# A nanobody against a basic patch on a HEAT repeat protein

A lysine on a helix, with leucines beside it and arginines nearby, was the most distinctive residue of this site on a HEAT repeat domain-containing protein from Ruminococcus. Lysine offers a binder both a charged tip and a long hydrocarbon stem to pack against.

Target sequence: MFFLKSSFDNIRHENDNYNREVLIATTSRIFGENISRRQLKKRARLWYAADHLINVNLLDKLSRSPYVEVRESVAENVHTSTETLETLLQDEYFQVRETAILNQNSPLSKIYDMLNDNHEDVRRAAELRLQSEKLTNSNL

Starting nanobody: QVQLQESGGGLVQPGGSLRLSCAASGTDADLFDMGWYRQAPGKERELVASIFFDGSTDYAESVEGRFTISRDNVKNTLYLQMNSLKPEDTAMYYCRDDIIDSWGQGTQVTVSS

Nothing was measured in a laboratory; the structures and the effects of the substitutions were all computed. Residues are numbered sequentially along each chain, without an antibody numbering scheme.

In the starting model that lysine, target K61, formed backbone hydrogen bonds with binder D28 and D30 and a salt bridge with binder D97, while binder F32, I99 and I100 packed around it. In CDR2, binder F52 and F53 lay against target R45, and F53 also reached a hydrophobic patch of target A49, L53 and L58.

## The loops around target K61 and K42

The first variant combined D33L in CDR1 with I100S in CDR3 and ranked far lower than the start. Binder D33 had only grazed target R45 and L46, whereas I100 had rested against target K61 and R64. Serine would offer those long side chains much less nonpolar surface, but the variant could not be placed reliably on the target, so its contacts were unknown.

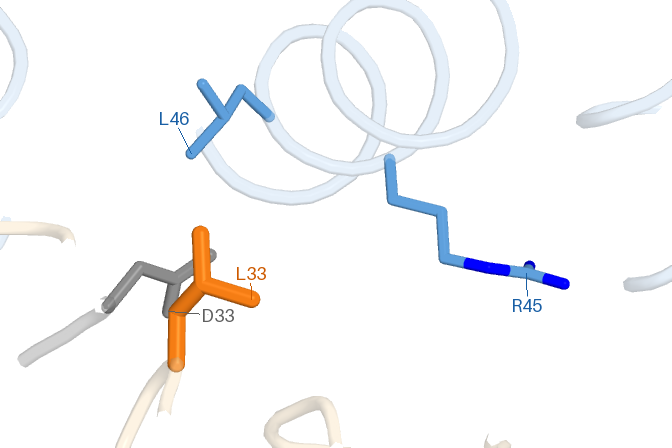
D33L is shown near target R45 and L46, with the old side chain in gray, the new one in orange and target residues in blue. Only one of the repeated predictions is pictured each time, with dashes for its possible hydrogen bonds; the discussion ignores those that don't recur across predictions.

D97T with I100V, both in CDR3, was predicted to bind far worse. Threonine could not replace the salt bridge from binder D97 to target K61, and valine shortened the side chain that had covered target K61 and R64. No dependable pose emerged, and either substitution could have been responsible.

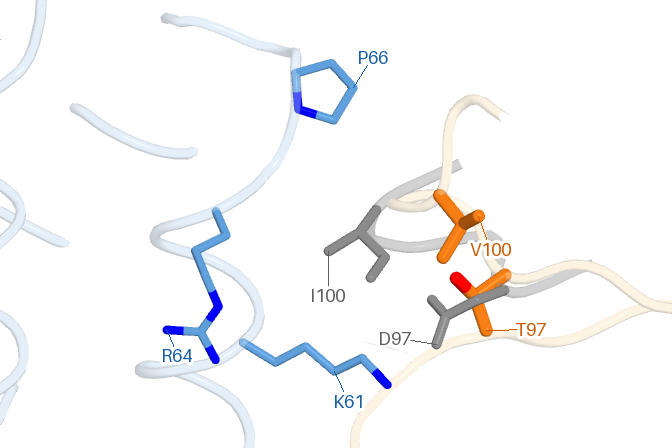
I100V and D97T are laid onto the earlier pose beside target K61, R64 and P66.

The CDR1 pair A29V and F32H was predicted to destabilize the complex greatly. Binder A29 had scarcely reached target K61, but F32 had lain across target N57, L58 and K61. A smaller, more polar ring may have suited that surface poorly, although the model was too uncertain to show this.

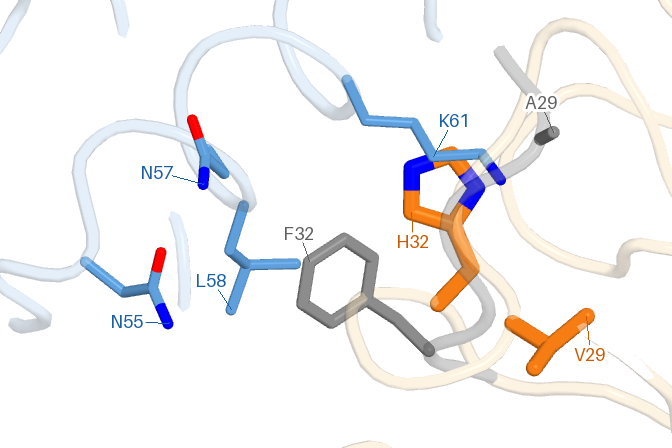
F32H and A29V are overlaid on the earlier pose with target N55, N57, L58 and K61.

Combining F52Y in CDR2 with D97P gave a variant that ranked far lower. Binder F52 had leaned on target R45, and D97 had paired with target K61; the new contacts could not be assigned. Proline both removes the charge and restricts the backbone, which made it the likelier cause.

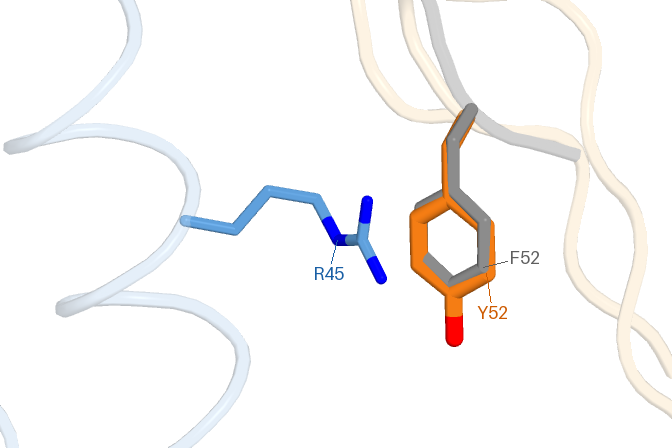
F52Y is superimposed on the earlier pose next to target R45.

With D30T and D33W in CDR1, predicted binding was far worse. Binder T30 kept the backbone hydrogen bond to target K61, and W33 packed against target K42, R45 and L46, where aspartate had hardly made contact. The contacts did not explain the loss, though removing two acids facing a basic surface may have outweighed the added packing.

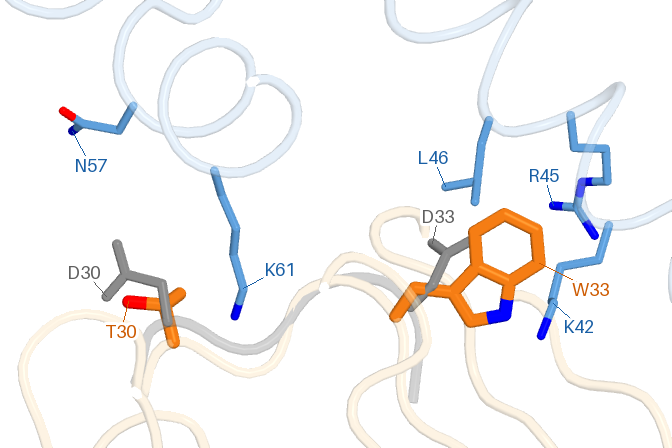
D33W and D30T appear with target K42, R45, L46, N57 and K61.

The CDR3 substitutions D98A and I100T ranked far lower, leaving the start as the best design so far. Binder D98 had lain against target K42, and I100 against target K61 and R64. The variant had no trustworthy pose, so lost charge and lost hydrophobic surface both remained possible explanations.

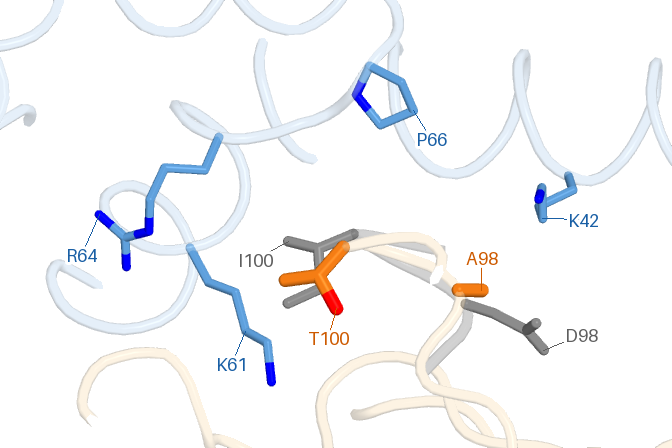
I100T and D98A are placed on the earlier pose near target K42, K61, R64 and P66.

## The leucine patch and its neighbors

F32Y together with F53Y ranked higher, and both substitutions were carried forward. Binder Y32 kept the packing on target L58 and K61 but left N57. Binder Y53 stayed on target L53 and L58 while leaving R45 and A49, and binder S56 gained a hydrogen bond to target R45. Tyrosine plausibly suited a hydrophobic patch with a polar rim, since its ring can cover leucine while its hydroxyl stays solvated. Neither substitution was tested alone.

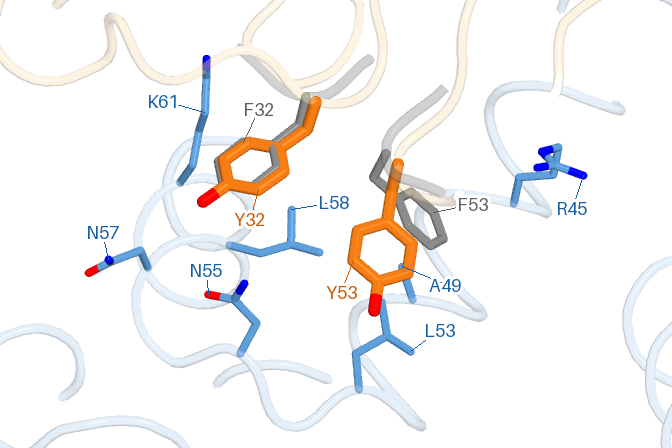
F53Y and F32Y are shown among target R45, A49, L53, N55, N57, L58 and K61.

Against this new best design so far, Y32Q with I99T was predicted to bind worse. Binder Q32 still met target L58 and K61, and T99 kept target K61 and L62 while adding L46. However, a salt bridge between binder D54 and target R45 disappeared. That loss, or the placing of more polar side chains against leucines, could have accounted for the decline.

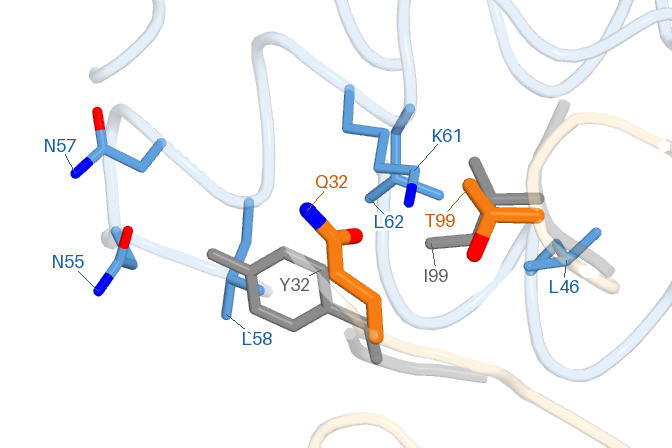
I99T and Y32Q are drawn with target L46, N55, N57, L58, K61 and L62.

D30S and the reversion Y53F were predicted to destabilize the complex severely. Binder S30 preserved the backbone hydrogen bond to target K61, and F53 retained target L53 and L58 while adding A49, so the contacts offered no clear reason. The missing tyrosine hydroxyl or the missing negative charge may have mattered.

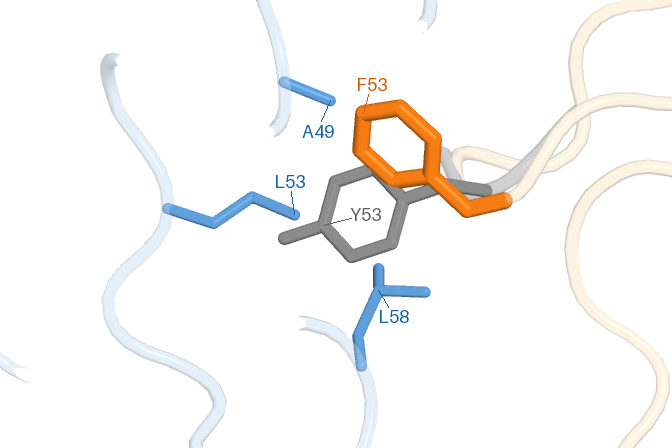
Y53F is shown against target A49, L53 and L58.

The other reversion, Y32F, came with I100S and ranked far lower. Binder F32 held on to target L58 and K61 and also reached L62. Binder S100, in contrast, made no lasting contact where isoleucine had covered target K61 and R64. Packing of binder L47 on target K42 and of binder D101 on target P66 was lost too. These changes pointed toward I100S without isolating it.

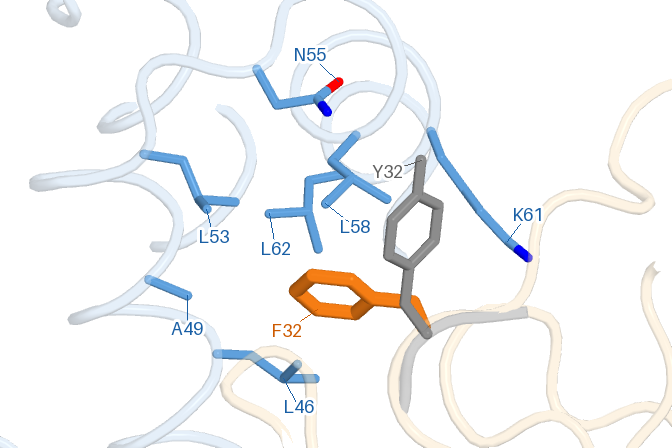
Y32F appears among target L46, A49, L53, N55, L58, K61 and L62.

## CDR2 beside target K42 and R45

A variant carrying D33N and S50R was predicted to bind far worse. In the best design so far, binder D33 touched target L46, and S50 in CDR2 formed a hydrogen bond with target K42. Arginine would put a bulky positive group beside that lysine, but without a credible pose, crowding and repulsion remained inferences.

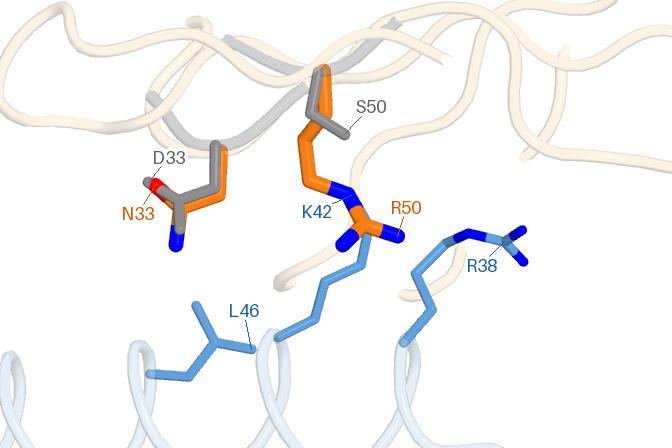
S50R and D33N are laid onto the earlier pose with target R38, K42 and L46.

F52Y with D101G in CDR3 was predicted to stabilize the complex, and this variant became the best design so far. Binder Y52 lay on target R45 as phenylalanine had. G101 gave up the aspartate's contact with target P66, while binder D28 gained packing on target R64. Glycine may have let the loops settle differently, or tyrosine may have suited the arginine better. The result also supported D97P as the cause of the earlier decline with F52Y.

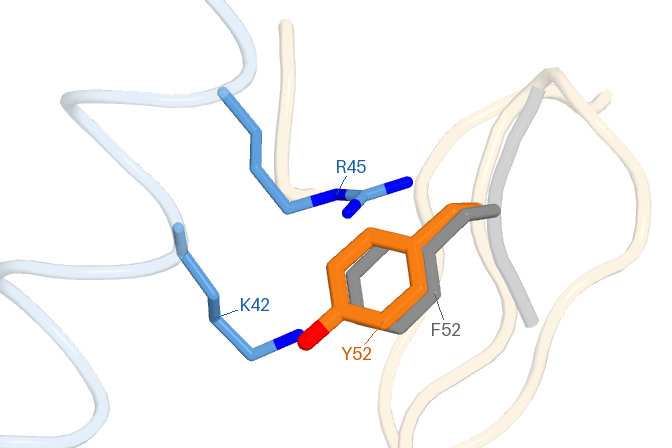
F52Y is shown beside target K42 and R45.

## CDR1 and CDR2 across target L58

D28V with Y32F left the ranking essentially unchanged and was not carried forward. Binder V28 lost the salt bridge to target R64 but still packed there and kept the backbone hydrogen bond to target K61. Binder F32 retained target L58 and K61 and added N57. Unless the two effects cancelled, neither that salt bridge nor the hydroxyl of Y32 contributed much.

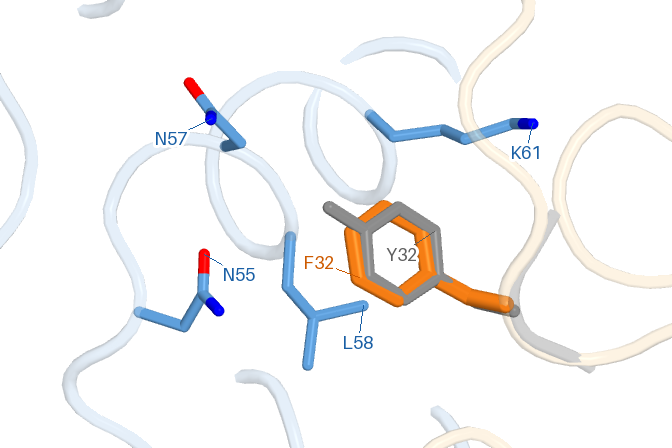
Y32F is drawn with target N55, N57, L58 and K61.

The adjacent CDR2 substitutions Y53D and D54Q ranked far lower. Where binder Y53 had covered target A49, L53 and L58, aspartate merely brushed L58, and Q54 lost the salt bridge to target R45. Contacts from binder D28, D33 and S56 to target R64, L46 and R45, respectively, were also lost. The pair had in effect moved an acid from an arginine to a hydrophobic patch, probably a poor exchange at both positions.

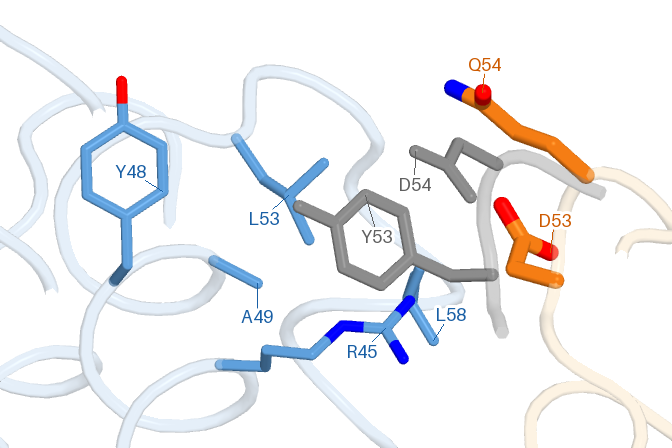
Y53D and D54Q appear with target R45, Y48, A49, L53 and L58.

Predicted binding was also far worse for D30Y with Y53R. Binder Y30 maintained the backbone hydrogen bond to target K61, but R53 kept only target L58 from the patch, and the packing of binder D28 moved from target R64 to K61. Arginine probably covered the leucines less well than a ring, and both substitutions made the binder more positive against a basic site.

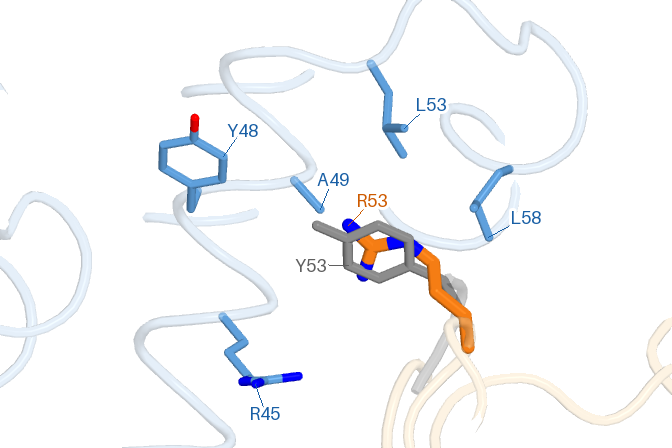
Y53R is shown near target R45, Y48, A49, L53 and L58.

Y32S, paired with R96Q in CDR3, was predicted to destabilize the complex greatly. Binder S32 touched target L58 but no longer K61, and binder Y53 lost its own contact with target L58. Binder R96 had only skimmed target Q39 and Y67, and glutamine made no persistent contact. A new salt bridge from binder D58 to target K41 did not compensate. The ring at position 32 may therefore have helped to seat Y53 as well.

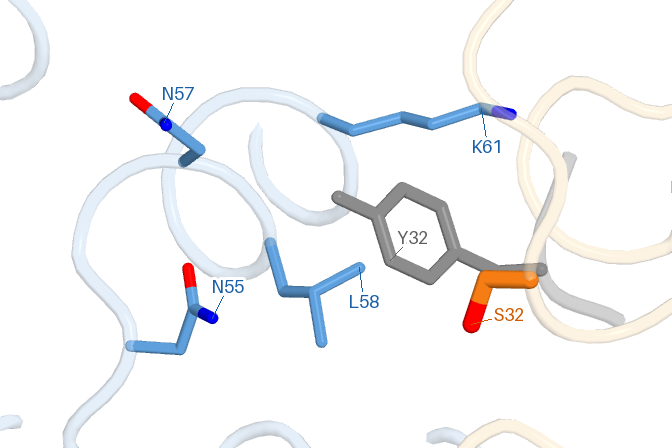
Y32S is drawn beside target N55, N57, L58 and K61.

Y52I with Y53F ranked far lower, and the binder shifted on the target. Binder I52 kept target R45 and added K42, while F53 slid off target L53 and L58 to lie on R45, L46 and A49. Binder D30 traded its backbone hydrogen bond to target K61 for a salt bridge and new packing, Y32 left that lysine, and D28 stopped packing on target R64. One or both CDR2 tyrosines apparently helped to hold the loops in register.

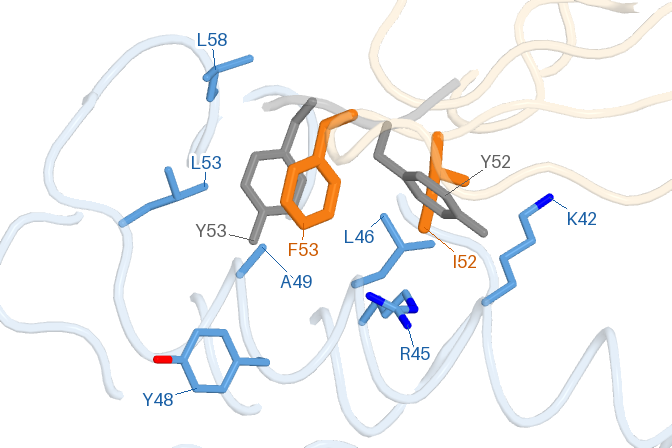
Y53F and Y52I are shown among target K42, R45, L46, Y48, A49, L53 and L58.

## The interface as a whole

The best design overall carried F32Y, F52Y, F53Y and D101G. It ranked far higher than the start, and its interface was predicted with confidence.

Final nanobody: QVQLQESGGGLVQPGGSLRLSCAASGTDADLYDMGWYRQAPGKERELVASIYYDGSTDYAESVEGRFTISRDNVKNTLYLQMNSLKPEDTAMYYCRDDIIGSWGQGTQVTVSS

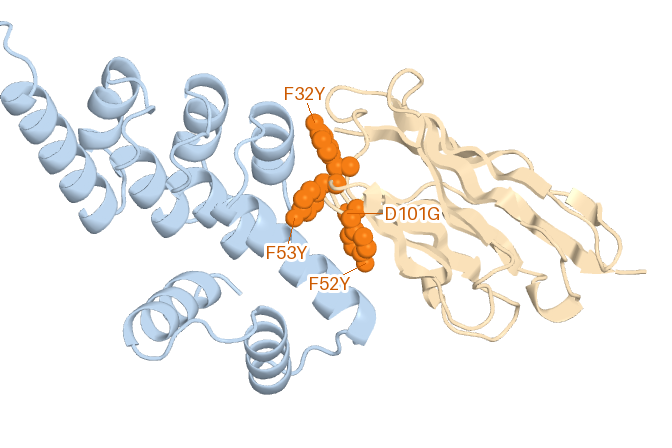
The whole final complex is shown with the target in pale blue, the binder in pale orange and the side chains that differ from the start as orange spheres.

The predictions favored a binder with aromatic and aliphatic packing surrounded by acids. Binder position 32 did best with tyrosine or phenylalanine against target L58 and K61, and position 53 with tyrosine over target A49, L53 and L58. Tyrosine at binder position 52, against target R45, was favored in combination with glycine at 101. Binder I99 and I100 supplied hydrophobic packing around target K61.

Around this core, binder D54, D97 and D98 formed salt bridges with target R45, K61 and K42, respectively, and the small binder residues S50 and S56 formed hydrogen bonds with target K42 and R45. Binder D28 and D30 held target K61 through backbone hydrogen bonds, although the charge of D28 appeared dispensable.

Because every variant carried two substitutions, these preferences for single positions remained inferences. The predictions disfavored variants that put small or polar side chains at binder position 32, replaced Y53, shortened I99 or I100, or introduced bulk at positions 33 or 50. They also disfavored those that removed the acids at binder positions 30, 33, 54, 97 or 98, or added arginine opposite this already basic surface.